The binder covers a patch of strands, loops and a short stretch of helix on a DUF3297 family protein from Sphingomonadaceae. This surface mixes hydrophobic side chains, exposed backbone and charged groups.

Target sequence: MADKKPLPDRLSLDPRSPHFDNEVLQHGVGIRFNGKEKINVEEYCISEGWIRMAVGKSRDRHGNPMTIKMNGAVEPFYEGDEKGPGEDAEA

Starting nanobody (VHH): QVQLVESGGGLVQAGDSLRVSCAGSGFGFGFLTVGWFRQAPGKEREFVASIFLLSGTYYADSVRGRFTISRDNAESMMYLQMNSLKPEDTAVYYCAATTASYVDYYDPDDYDYWGQGTQVTVSS

Numbering is sequential along each chain, without an antibody scheme. All structures and binding effects here are computed rather than measured.

At the outset, the binder's CDR2 lies against target Leu13, Leu25, Val29 and Ile39, while CDR3 reaches target Asn40, Glu42 and Lys57. Each trial modifies the working design, meaning the best binder so far, and is compared with it.

Trial 1 combines S55Y, Y58L and D110Q. Binder Ser55 hydrogen-bonds to the target backbone at Val29, Asn40 and Val41, binder Tyr58 rests on target Ile39, and binder Asp110 pairs with target Lys57. Together, the substitutions are predicted to disfavor binding. The variant has no reliable placement on the target, so the cause stays open.

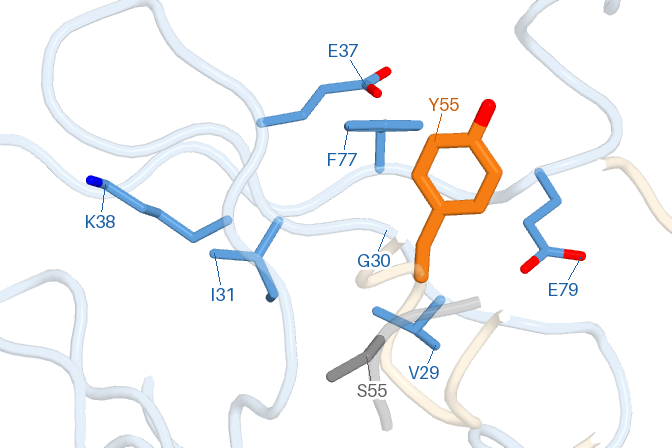
S55Y, with the old side chain gray, the new one orange, and target residues including Val29, Ile31 and Lys38 blue. Throughout, dashed lines are the polar contacts of just the one model drawn; the description keeps to bonds found in a majority of the models.

Trial 2 makes L32W, S55L and D104E. Besides Ser55, this replaces binder Leu32, which has no steady contact, and Asp104, which grazes target Lys57. Here's what the set does to this binder: it lowers predicted affinity. The binding geometry is again uncertain. Losing the serine is a suspect shared with trial 1, though neither trial isolates it.

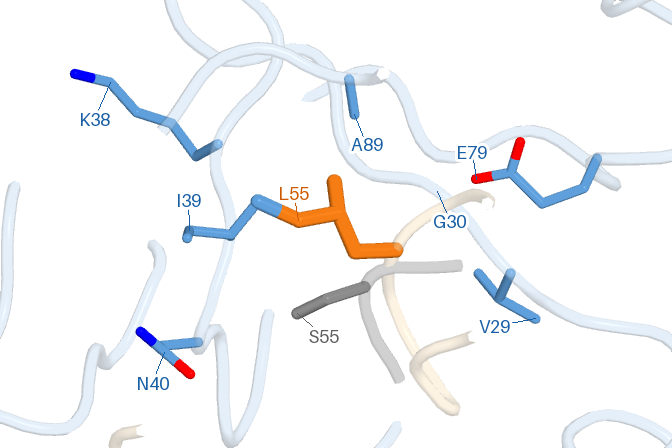
S55L near target Val29, Ile39 and Asn40.

Trial 3 brings G56R, T57H and V103L. Binder Gly56 and Val103 hydrogen-bond through their backbones to target Val29 and Asn40, respectively, and binder Thr57 brushes target Glu79. Should these be adopted, the target is expected to be held more weakly. No dependable complex emerges. Arginine may crowd the space glycine occupies, but any of the three could be responsible.

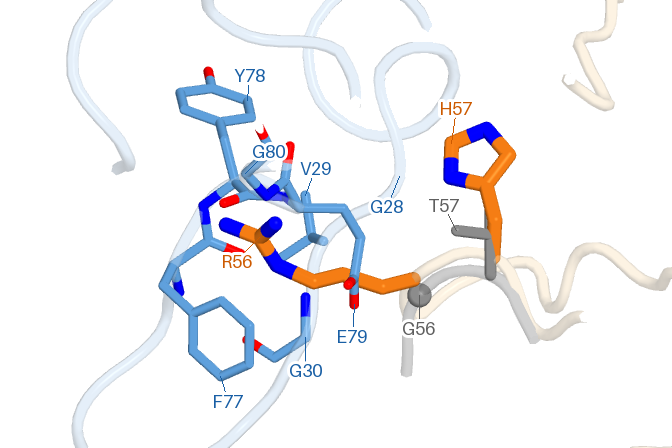
G56R and T57H laid onto the earlier design's pose, near target Val29, Gly30 and Glu79.

Trial 4 is S101H, replacing a CDR3 serine that hydrogen-bonds to target Glu42 and touches Pro65. This substitution favors binding in the prediction and enters the working design. Histidine keeps both contacts and also lies against Glu42, so the ring probably adds packing without sacrificing the polar link. Elsewhere, binder Thr57 gains hydrogen bonds and packing with target Glu79.

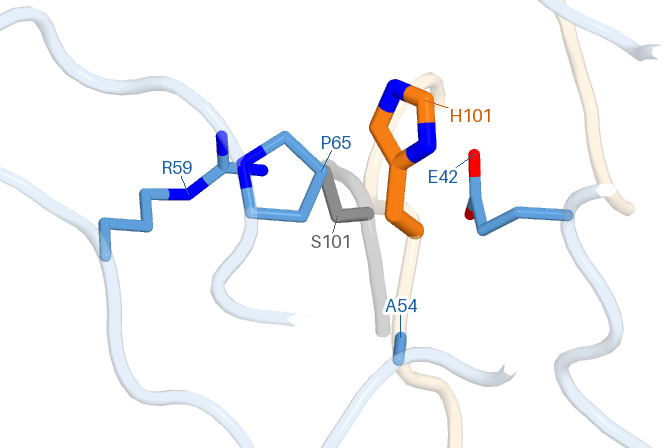
S101H with target Glu42, Ala54, Arg59 and Pro65.

Trial 5 is D104E, at a CDR3 position that now has no steady target contact. It leaves computed affinity about unchanged and is not kept. Glutamate finds no lasting partner either, consistent with a conservative swap outside the interface, although some contacts rearrange elsewhere.

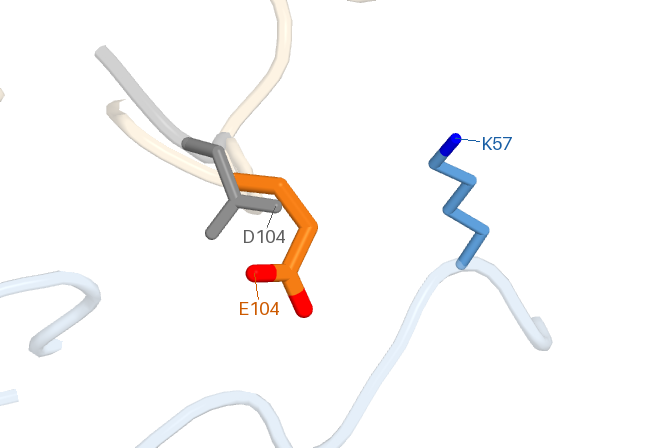
D104E with target Lys57.

Trial 6 takes S55Y alone, replacing the CDR2 serine that bonds to the target backbone and touches Ile39. With tyrosine there, the target is predicted to be held far more weakly. The binder has no trustworthy pose. Most likely the site needs a small side chain with a hydroxyl close to the backbone, which neither tyrosine nor leucine offers.

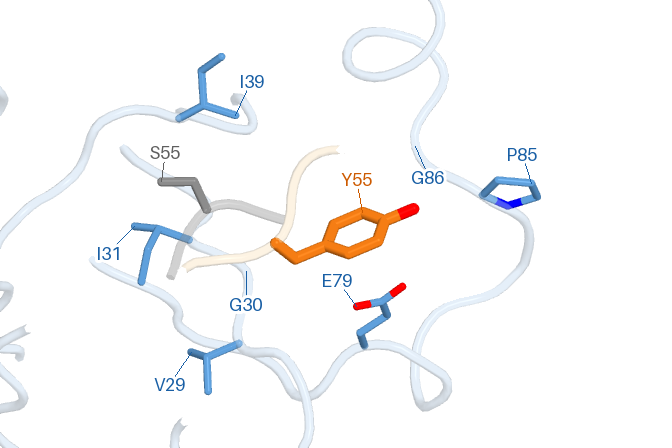
S55Y near target Val29, Ile31 and Ile39.

Trial 7 is V103H, where the CDR3 backbone bonds to target Asn40. The substitution disfavors modelled binding. Histidine retains that bond, so the contacts do not explain the loss.

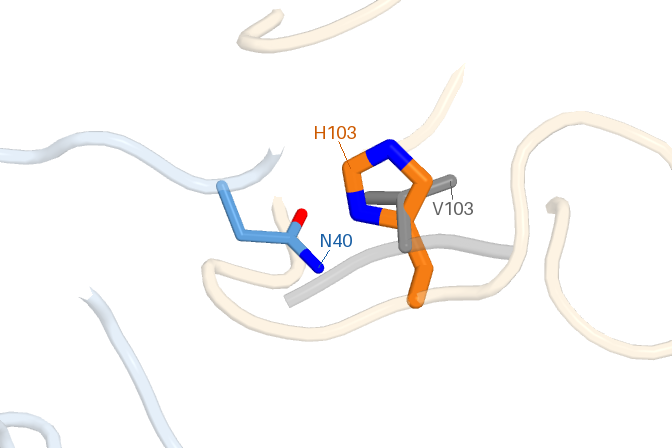
V103H with target Asn40.

Trial 8 is F52V, replacing a CDR2 ring that lies across target Ile39 and Asn40. The effect on predicted affinity is a large drop. Valine only skims Asn40, the binder shifts, and its Ser55 trades bonds to target Asn40 and Val41 for others to Ile31 and Lys38. The ring probably helps seat the whole loop.

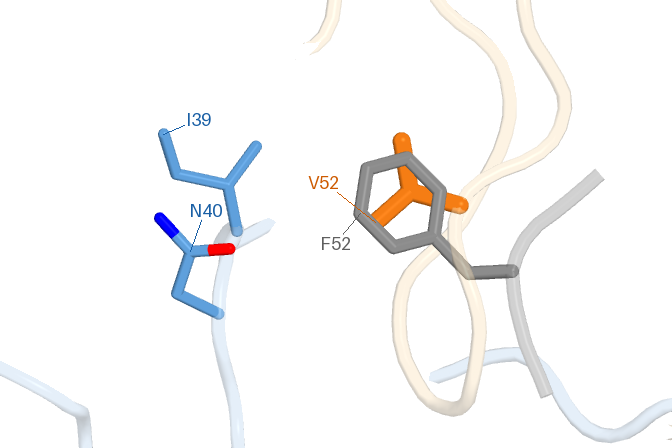
F52V with target Ile39 and Asn40.

Trial 9 is L32R, at a CDR1 leucine just within reach of target Leu13. With arginine, the target is expected to be held more tightly, so it joins His101 in the working design. The new side chain leans on Leu13 and forms a salt bridge with target Glu42. Its long stem and charged tip plausibly suit this boundary between hydrophobic and acidic surface. Binder framework residues Arg71 and Asp72 also gain contact with target His27.

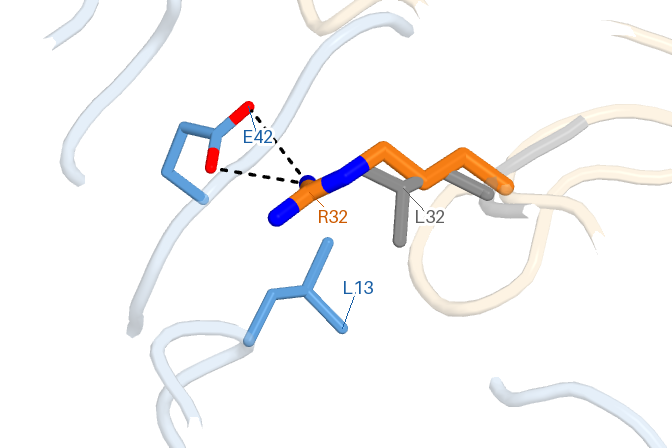
L32R with target Leu13 and Glu42.

Trial 10, F52I, returns to the binder ring on target Ile39 and Asn40. This substitution strongly disfavors predicted binding. Isoleucine keeps only Ile39, and binder Leu53 and Gly56 lose their backbone bonds to target Val29. As with valine, a branched hydrophobe seems a poor substitute for a broad, flat ring.

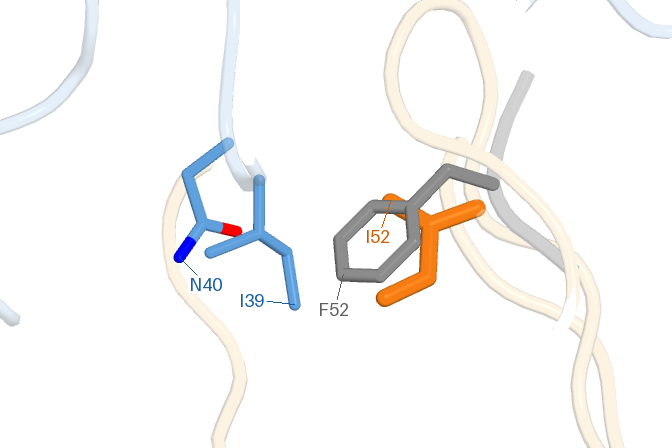
F52I with target Ile39 and Asn40.

Trial 11 is F29L, at a CDR1 residue touching target Phe20 and Asn22. Modelled affinity stays about level, and the working design keeps phenylalanine. Leucine contacts only Asn22, which suggests that the Phe20 contact contributes little.

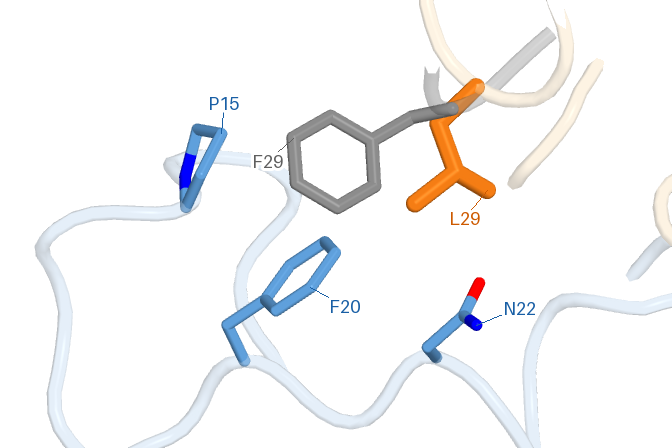
F29L with target Pro15, Phe20 and Asn22.

Trial 12 is T57K. This CDR2 threonine now sits against target Glu79 and hydrogen-bonds to both it and Lys83. Should lysine be adopted, the target is predicted to be held about equally tightly, so threonine stays. Lysine preserves the packing and backbone bond to Glu79, but exchanges the side-chain hydrogen bonds for a salt bridge with target Glu87, apparently an even trade.

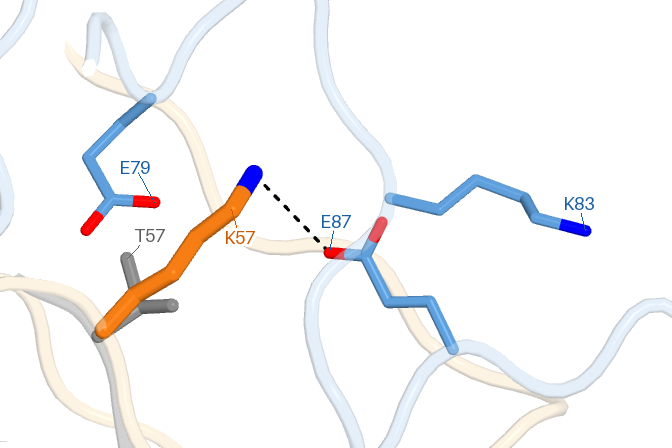
T57K with target Glu79, Lys83 and Glu87.

Trial 13 joins T57K with Y59N and H101L. Binder Thr57 has the contacts just described, Tyr59 grazes target Asp88, and binder His101 now bonds to target Glu42 and Arg59 while touching Pro65. The combination heavily disfavors computed binding. Leu101 packs against Glu42 and Pro65 without those bonds, Asn59 has no steady contact, and binder Arg32 loses its salt bridge. Since T57K alone is neutral, lost polar contact at Glu42 is a plausible cause, though Y59N may contribute.

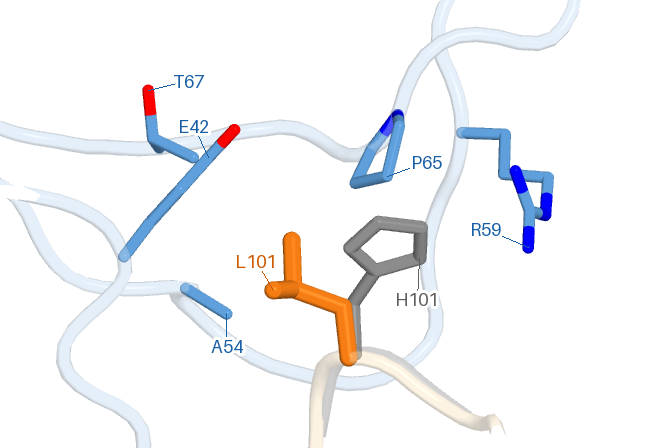
H101L near target Glu42, Arg59 and Pro65.

Trial 14 makes L53T, H101Y and Y102F. Alongside His101, it replaces binder Leu53, which touches target Leu13 and Leu25, and binder Tyr102, which covers target Asn40 and Ala54 through Lys57. Here's what the trio does: it sharply lowers predicted affinity. Thr53 and Phe102 keep their predecessors' partners, while Tyr101 retains only target Pro65. That again points toward the hydrogen bonds at 101, although the other two substitutions could carry costs too.

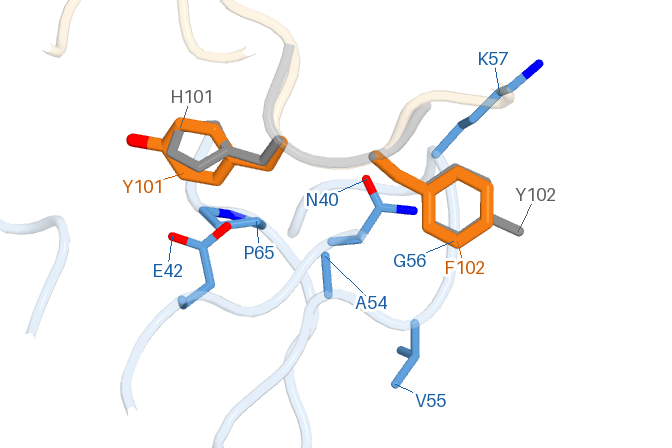
Y102F and H101Y near target Asn40, Glu42, Lys57 and Pro65.

Trial 15 puts F52M, G56L and Y59W into CDR2. The old residues respectively cover target Ile39 and Asn40, bond to Val29, and brush Asp88. With these changes, the target is expected to be held much more weakly. Met52 keeps only Ile39, Leu56 meets target Gly30, Glu37, Phe77 and Glu79, and Trp59 finds no steady partner. Binder Leu53 and Leu54 both lose contacts, suggesting that the new packing cannot compensate for a poorly seated loop.

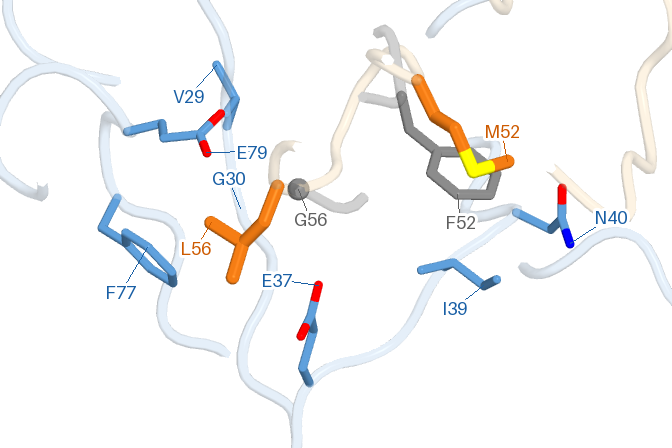
G56L and F52M near target Gly30, Glu37, Ile39 and Asn40.

Trial 16 combines G30S, Y58F and D109E. Binder Gly30 and Asp109 have no steady contacts, while Tyr58 rests on target Glu37 and Ile39 and bonds to the Lys38 backbone. The set is predicted to favor binding, and all three are kept. Phe58 preserves the packing without the hydrogen bond, Ser30 grazes target Asn22, and Glu109 stays uninvolved. Binder Ile51 gains contact with target Glu79, and binder Ser55 gains a backbone bond to target Ile31, while binder Gly56 and His101 lose their bonds to target Val29 and Arg59. CDR2 may settle better, but no single substitution can take the credit.

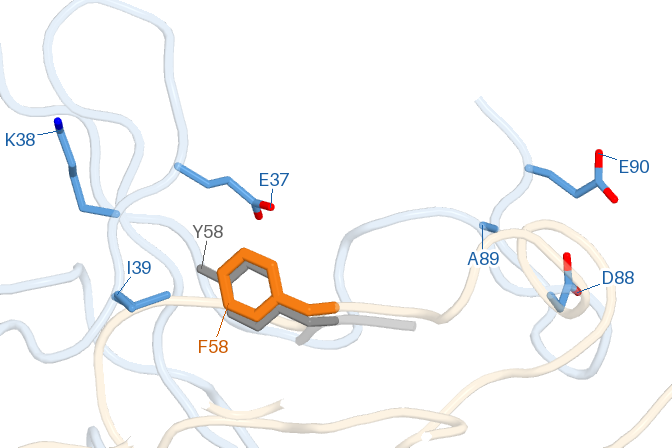
Y58F near target Glu37, Lys38 and Ile39.

The best design overall carries G30S, L32R, Y58F, S101H and D109E. It is predicted to bind far better than the start, with a confidently modelled interface.

Final sequence: QVQLVESGGGLVQAGDSLRVSCAGSGFGFSFRTVGWFRQAPGKEREFVASIFLLSGTFYADSVRGRFTISRDNAESMMYLQMNSLKPEDTAVYYCAATTAHYVDYYDPEDYDYWGQGTQVTVSS

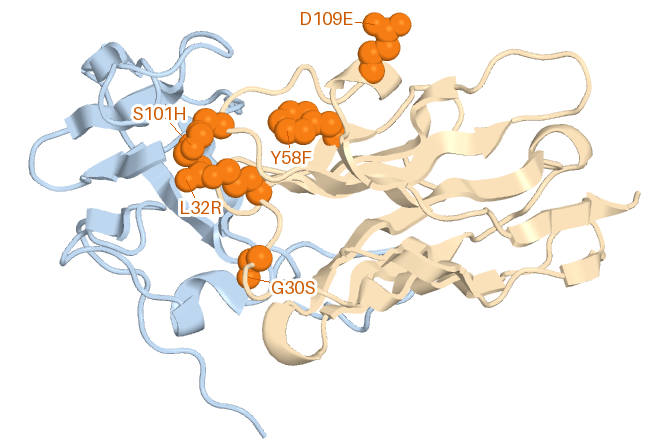
The whole final complex, with the target pale blue, the binder pale orange and side chains that differ from the start as orange spheres.

For this target, the predictions favor a closely fitted CDR2. That means phenylalanine at binder position 52 over target Ile39 and Asn40, and a small serine at 55 bonding to the target backbone. Binder Leu53, Leu54 and Phe58 supply hydrophobic packing, though none is tested alone. Around target Glu42, the favored side chains both pack and make polar contacts: arginine at binder position 32 and histidine at 101. Binder Tyr102 and Asp110 engage the target's Lys57 region, and framework residues 71 to 74 meet target Leu25 through His27.

The predictions argue against aliphatic replacements at 52, bulk at 55, histidine at 103 and, less certainly, large residues at 56 or side chains at 101 that give up the bond to target Glu42. Binder positions 29, 57 and 104 tolerate the single substitutions tried, with no predicted gain.